The starting design was an 89-residue minibinder, modelled with its second and third helices against the flagellar protein FliL from Tumebacillus.

Target sequence: MFGAKSADEPKVPSAKELLASQFDIGKMTTNLAGNSLIQATISIQGDSSKMKTELEERKVQVRDIINAVLHKTTQADLEKAEGIELLKVNLIGELNKVMLEGKVTNVYISDIVVQ

Starting design: MSEAERELERLFSEIEEEYKSKIVRVVLNVLRSFLEMEITSEERLENYEEGMEELVRQFLKDYLSEEEMEKLIKAMRKVLREKYRERNQ

Modelled complex:
């Protein structure tokens, strides 16, 4: 074994471990750029239960960050093949600029309706 | 702009040119935005390093080899640590 630090193979966390570190925002409704309305169900995956606690404590800031990203996103952006992935990149990046107890590793976006 | 920052920006440009992908471009722009953040403590430095590394490994793994990802991550850490040291002189 060399790459001694590479011997720290990524462990696939159990569903229980993921859930313990996940903060459910729930349903959000806001405007996209260009005045379309988006509604989506959003959950944020942290890397530990400490991150879940921080996300809960910062939930107003977290919702504000999500709104700010969505307000810069157009309906056309979301309709592209990679649109949701690009939105996740932006959300993960902006959220991680404010977290102190660890990092956001994913954002789950479901039940998307654009009007 | 420091030599480390110039080297990192050169690496970003090379990656964008090689892969011509919206995902790559957006990820690199987000990484650039991390480099604009003020780094006020070692804890924030470490969190920014981890956040940037996560973006690279999660979203660039289908474009960059492990060697390329490690090179990018090391270059970003060098810039972040340089910025932290300059602020805390």
């Amino acid at each position: 074994m060399f790459g001694a630090k590479s011997a720290d193979e990524p462990k696939v966390p159990s569903a229980k471990e993921l859930l313990a570190s996940q903060f459910d925002i729930g349903k959000m409704t806001t405007n996209l750029a260009g005045n379309s309305l988006i509604q989506a169900t959003i959950s944020i995956q942290g890397d530990s239960s400490k991150m879940k606690t921080e996300l809960e404590e910062r939930k107003v800031q977290v919702r504000d960050i999500i709104n700010a990203v969505l307000h810069k996103t157009t309906q056309a952006d979301l309709e592209k093949a990679e649109g949701i992935e690009l939105l996740k990149v932006n959300l993960i990046g902006e959220l991680n600029k404010v977290m102190l107890e660890g990092k956001v590793t994913n954002v789950y976006i479901s039940d998307i309706v654009v009007q | 702009m420091s030599e480390a920052e110039r080297e990192l920006e050169r690496l970003f440009s090379e990656i964008e040119e090689e892969y011509k992908s919206k995902i790559v471009r957006v990820v690199l722009n987000v990484l650039r935005s991390f480099l604009e953040m003020e780094i006020t403590s070692e804890e924030r430095l470490e969190n920014y390093e981890e956040g940037m590394e996560e973006l690279v490994r999660q979203f660039l793994k289908d474009y960059l080899s492990e060697e390329e990802m490690e090179k990018l991550i090391k270059a970003m850490r060098k810039v972040l640590r340089e910025k932290y040291r300059e602020r805390n002189q």

All structures and outcomes here were computed, so each verdict reflects a predicted interface and not an experiment. Residues belong to the binder unless marked as the target's.

Along helix 2, Ile23, Val26 and Val27 covered a patch formed by target Glu82, Leu86 and Val89. Ser33, Phe34 and the loop residue Met37 gathered around target Lys97. On helix 3, Arg44, Asn47 and Gln58 hydrogen-bonded to the target's backbone, while Leu55 and Phe59 rested on target Ile92. Each mutant was made from the best design so far, the incumbent, and compared with it.

I23L with E43K was predicted to boost binding greatly. Leucine kept isoleucine's contact with target Leu86 and traded target Glu82 for Glu85. On helix 3, Glu43 had sat near target Glu101, so lysine removed a likely repulsion, although it only grazed target Leu100. Either substitution could have supplied the gain, and both were carried forward.

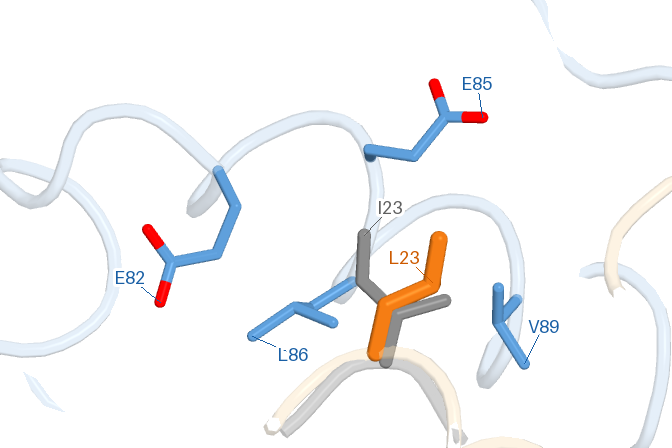
I23L beside target Glu82, Glu85, Leu86 and Val89, with the old side chain gray, the new one orange and target residues blue. The close-ups each come from a single predicted structure, whose polar contacts are dashed; some don't hold up in repeat predictions, and the text doesn't count them.

Q58A with F59V gave a large predicted loss. Gln58 had hydrogen-bonded to the backbone of target Thr105, and Phe59 had covered target Glu85, Val89 and Ile92. The mutant could not be placed reliably, perhaps because alanine's side chain cannot make that bond and valine spans much less surface than a ring.

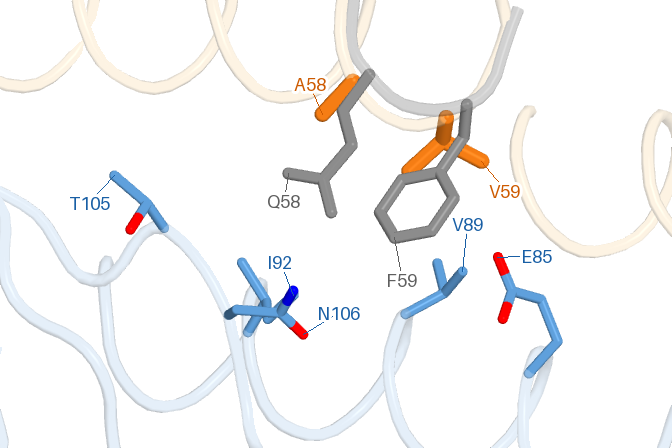
F59V and Q58A, laid onto the incumbent's pose, with target Glu85, Val89, Ile92, Thr105 and Asn106.

With S33Y and F59H, predicted affinity fell steeply. Ser33 had hydrogen-bonded to target Lys97, where tyrosine may be too bulky, and histidine offered a smaller, more polar ring for target Val89 and Ile92. No dependable pose emerged to check either explanation.

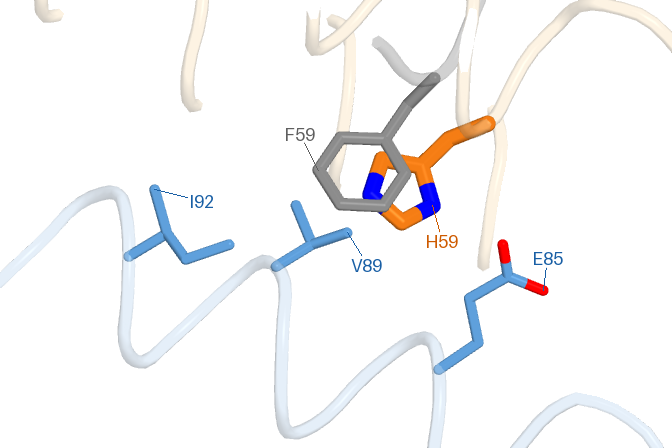
F59H with target Glu85, Val89 and Ile92.

E54N, on helix 3, was predicted to diminish binding sharply. Asparagine still touched target Lys103 but could not keep glutamate's salt bridge to it. It hydrogen-bonded to the backbone of target Thr105, while Gln58 lost its own bond there. The interface seems to have given up a charge pair merely to swap hydrogen-bond partners.

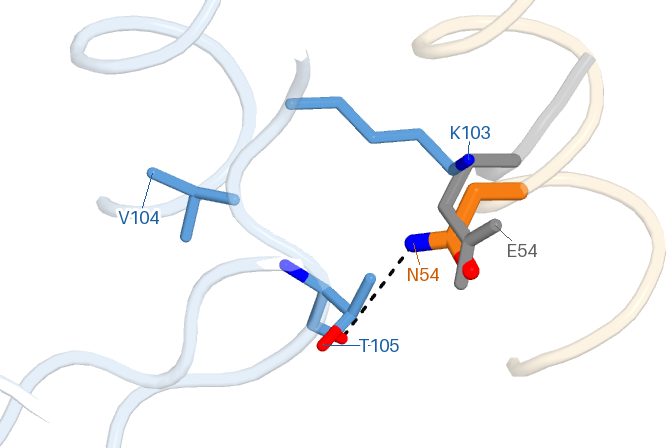
E54N near target Lys103, Val104 and Thr105.

Y48F brought a predicted gain and joined the incumbent. Removing the hydroxyl from this helix 3 residue cost a hydrogen bond to the backbone of target Lys97, and the ring now only brushed target Asn96 and Lys97. The benefit may have arisen elsewhere: Glu50 gained a salt bridge with target Lys103, and Tyr63 a hydrogen bond to target Glu82.

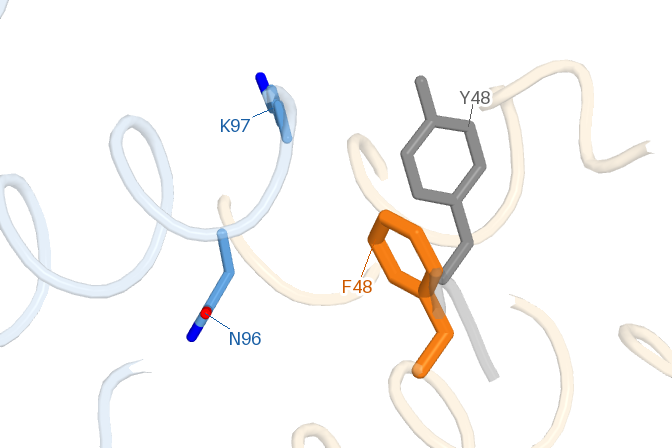
Y48F next to target Asn96 and Lys97.

With K22R and V26A on helix 2, predicted binding was improved, and both were kept. Arginine preserved lysine's salt bridge with target Asp77 and its contact with target Leu86. It also lay against target Lys80 and hydrogen-bonded to the backbone of target Asp77 and Ala81, as suits its broad, donor-rich tip. Alanine largely gave up valine's packing on target Leu86 and Val89. The contacts point toward arginine, but neither substitution was tested alone.

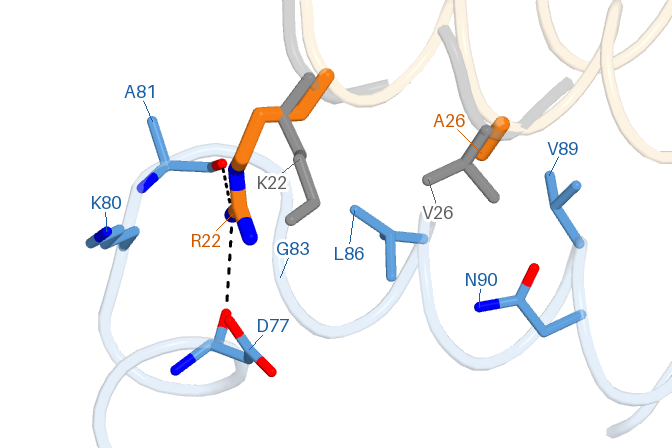
K22R and V26A among target Asp77, Lys80, Ala81, Leu86 and Val89.

R22P with E49S reduced predicted binding. Proline lost arginine's salt bridge and hydrogen bonds, retaining only faint contact with target Leu86. Position 49 had no consistent target partner before or after, so the proline was the likelier cause.

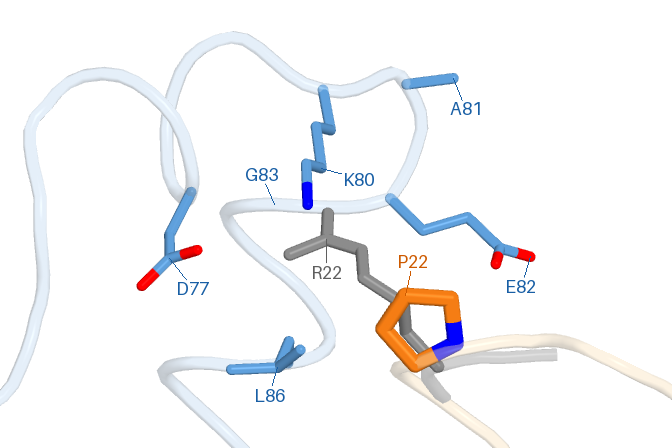
R22P facing target Asp77, Lys80, Ala81 and Leu86.

G51T left predicted binding essentially unchanged, and the incumbent stayed. On helix 3, glycine had scarcely reached target Lys103, whereas threonine rested against target Asn96. Packing by Lys43 on target Glu101 and by Glu54 on target Lys103 disappeared, possibly offsetting the added contact.

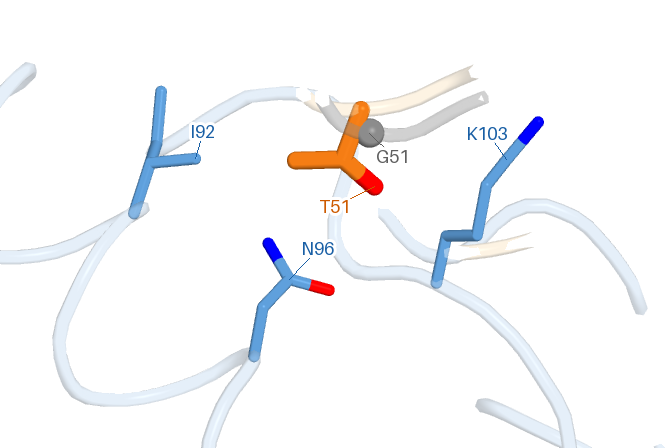
G51T with target Ile92, Asn96 and Lys103.

L55F produced a large predicted loss. The ring kept leucine's contact with target Ile92 and also reached target Val89, but the binder shifted. Arg22 lost its hydrogen bonds to the target's backbone, and Ser33 its bond to target Lys97. Making room for the larger side chain apparently disturbed anchors along helix 2.

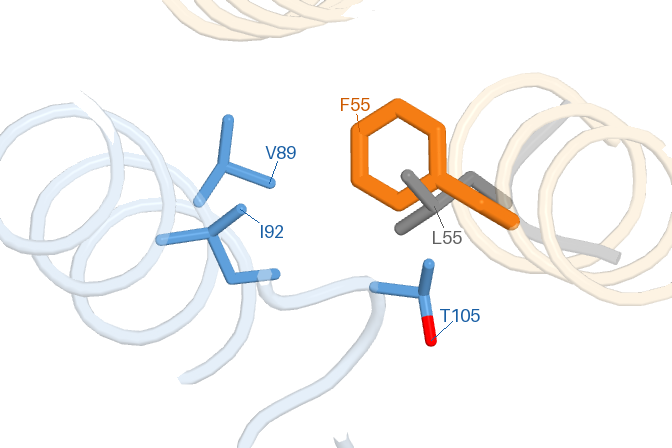
L55F near target Val89, Ile92 and Thr105, with the incumbent laid onto the new pose.

For V27A with Y63H, predicted affinity fell. Alanine hardly reached target Val89, which valine had covered. In the loop after helix 3, histidine lost tyrosine's hydrogen bond and most of its contact with target Glu82. Both replacements were probably too short, though their effects could not be separated.

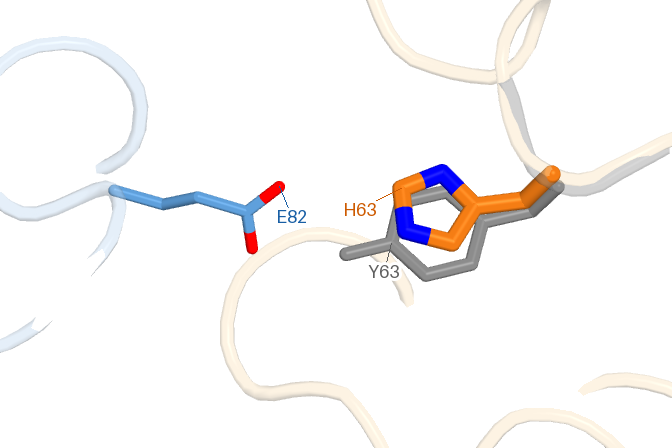
Y63H opposite target Glu82.

F59D was predicted to diminish binding severely. Phe59 had lain across target Glu85, Lys88, Val89 and Ile92, and with aspartate there the binder found no convincing placement. A short, charged side chain would cover this largely nonpolar patch poorly and might repel target Glu85.

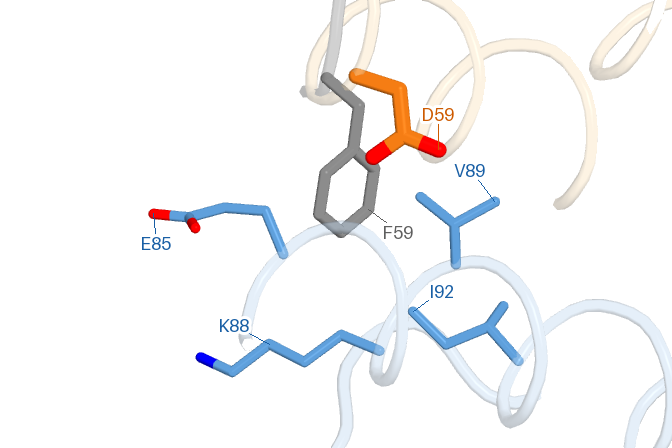
F59D, laid onto the incumbent's pose, with target Glu85, Lys88, Val89 and Ile92.

F34Y with F59Y made no appreciable difference to predicted binding and was not adopted. Tyr34 stayed on target Gly93 and exchanged packing on target Lys97 for hydrogen bonds to target Asn96 and the backbone of target Ile92. Tyr59 held target Glu85 and Val89 but let go of target Lys88 and Ile92. Gains and losses may have cancelled, or both sites may simply tolerate a similar ring.

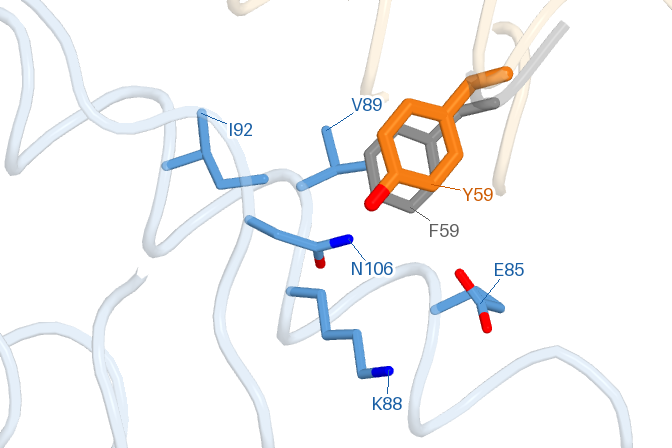
F59Y among target Glu85, Lys88, Val89, Ile92 and Asn106.

With K20G and M37E, both in loops, predicted binding was greatly reduced. Glu37 kept methionine's packing on target Lys97 and added a salt bridge, while position 20 had no steady contact in either form. These local contacts do not explain the result. Glycine may have loosened the binder, and elsewhere Lys43 and Arg44 lost packing on target Glu101 and Leu100, respectively.

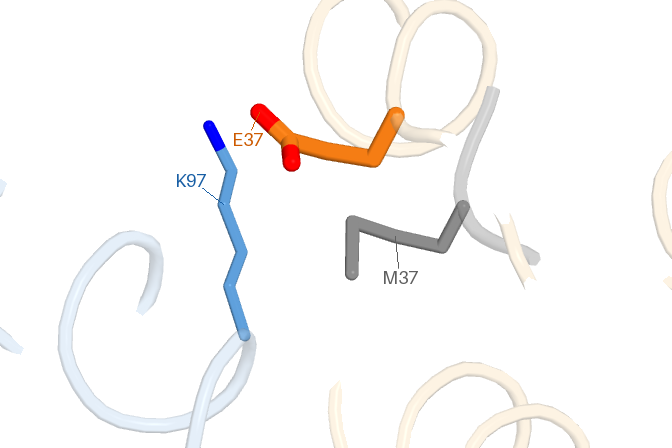
M37E beside target Lys97.

K43Q with E50W led to a steep predicted loss. The pair removed the salt bridges from Lys43 to target Glu101 and from Glu50 to target Lys103. The binder moved, with Trp50 settling on target Val12, Pro13 and Leu18, and Arg22 parting from target Asp77. Those charge pairs may have helped hold it in register, or tryptophan may have favored a competing nonpolar patch.

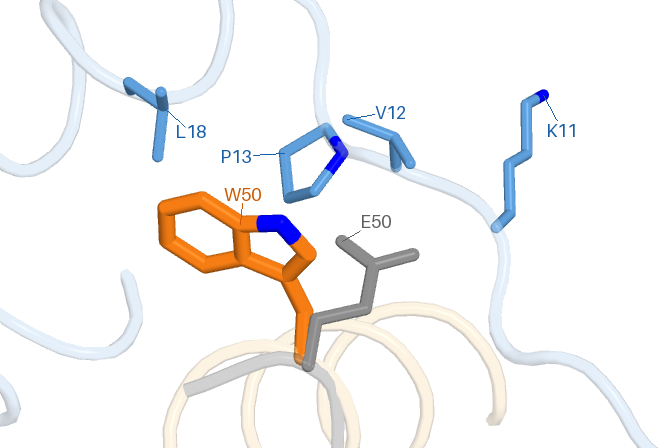
E50W with target Lys11, Val12, Pro13 and Leu18, the incumbent laid onto the new pose.

When L23V was paired with F48W, predicted affinity fell sharply. Leu23 had spanned target Glu82, Glu85 and Leu86, but the shorter valine reached only the first. Trp48 merely skimmed target Asn96, so its extra bulk apparently offered nothing in return.

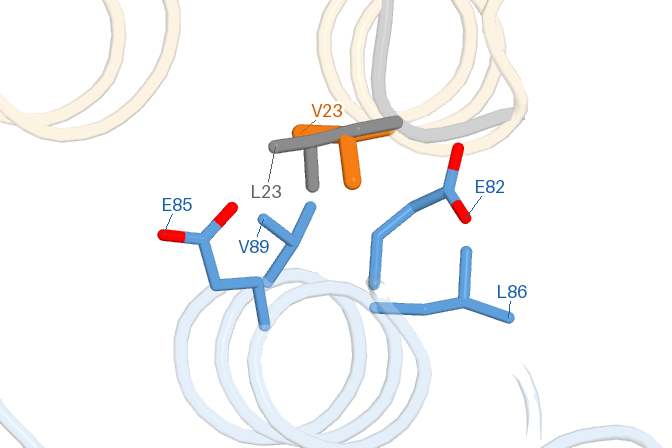
L23V against target Glu82, Glu85, Leu86 and Val89.

A26I with R44H was predicted to diminish binding greatly. His44 kept arginine's hydrogen bond to the backbone of target Lys97 and its packing on target Leu100, which leaves the loss unexplained at that position. Ile26 made fuller contact with target Leu86 than alanine had, but Leu23 came away from target Glu82 and Glu85, and Arg22 lost its bond to the backbone of target Asp77. Crowding along helix 2 is one possible cause.

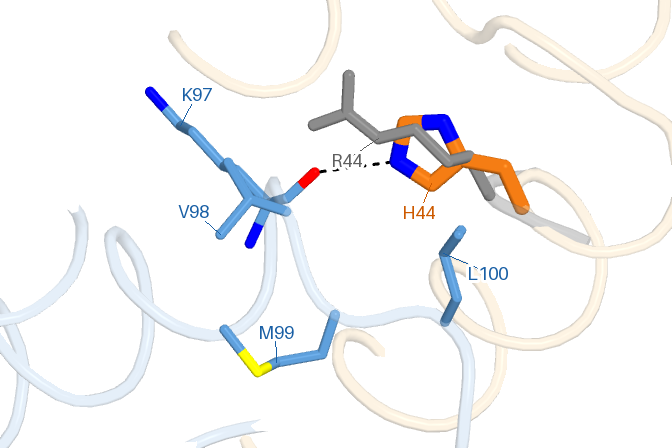
R44H near target Lys97, Val98, Met99 and Leu100, with the incumbent laid onto the new pose.

The best design overall carried K22R, I23L, V26A, E43K and Y48F. Its interface was confidently modelled, and its predicted binding was much improved over the start.

Final design: MSEAERELERLFSEIEEEYKSRLVRAVLNVLRSFLEMEITSEKRLENFEEGMEELVRQFLKDYLSEEEMEKLIKAMRKVLREKYRERNQ

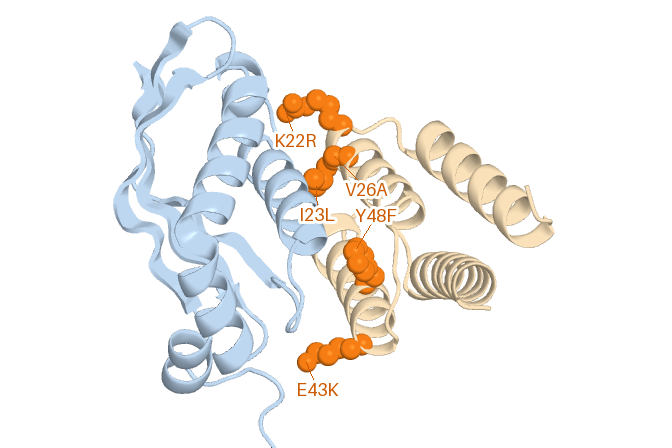
The final complex, with the target pale blue, the binder pale orange and side chains that differ from the start as orange spheres.

Against FliL, the predictions favored a closely fitted nonpolar center over target Leu86, Val89 and Ile92: leucines at 23 and 55, valine at 27 and a large aromatic ring at 59. Around it, they favored complementary charges, with Arg22 meeting target Asp77, Lys43 meeting target Glu101, and Glu50 and Glu54 meeting target Lys103. The preferred design also had a small residue at 26, an aromatic one at 34, phenylalanine at 48 and a tyrosine at 63 reaching target Glu82. Single substitutions supported the choices at 48, 54, 55 and 59, while the rest depended on paired changes and contacts. The predictions argued against a small or charged residue at 59, extra bulk at 55 and removal of the flanking salt bridges, and a new local contact was not enough when established ones were lost with it.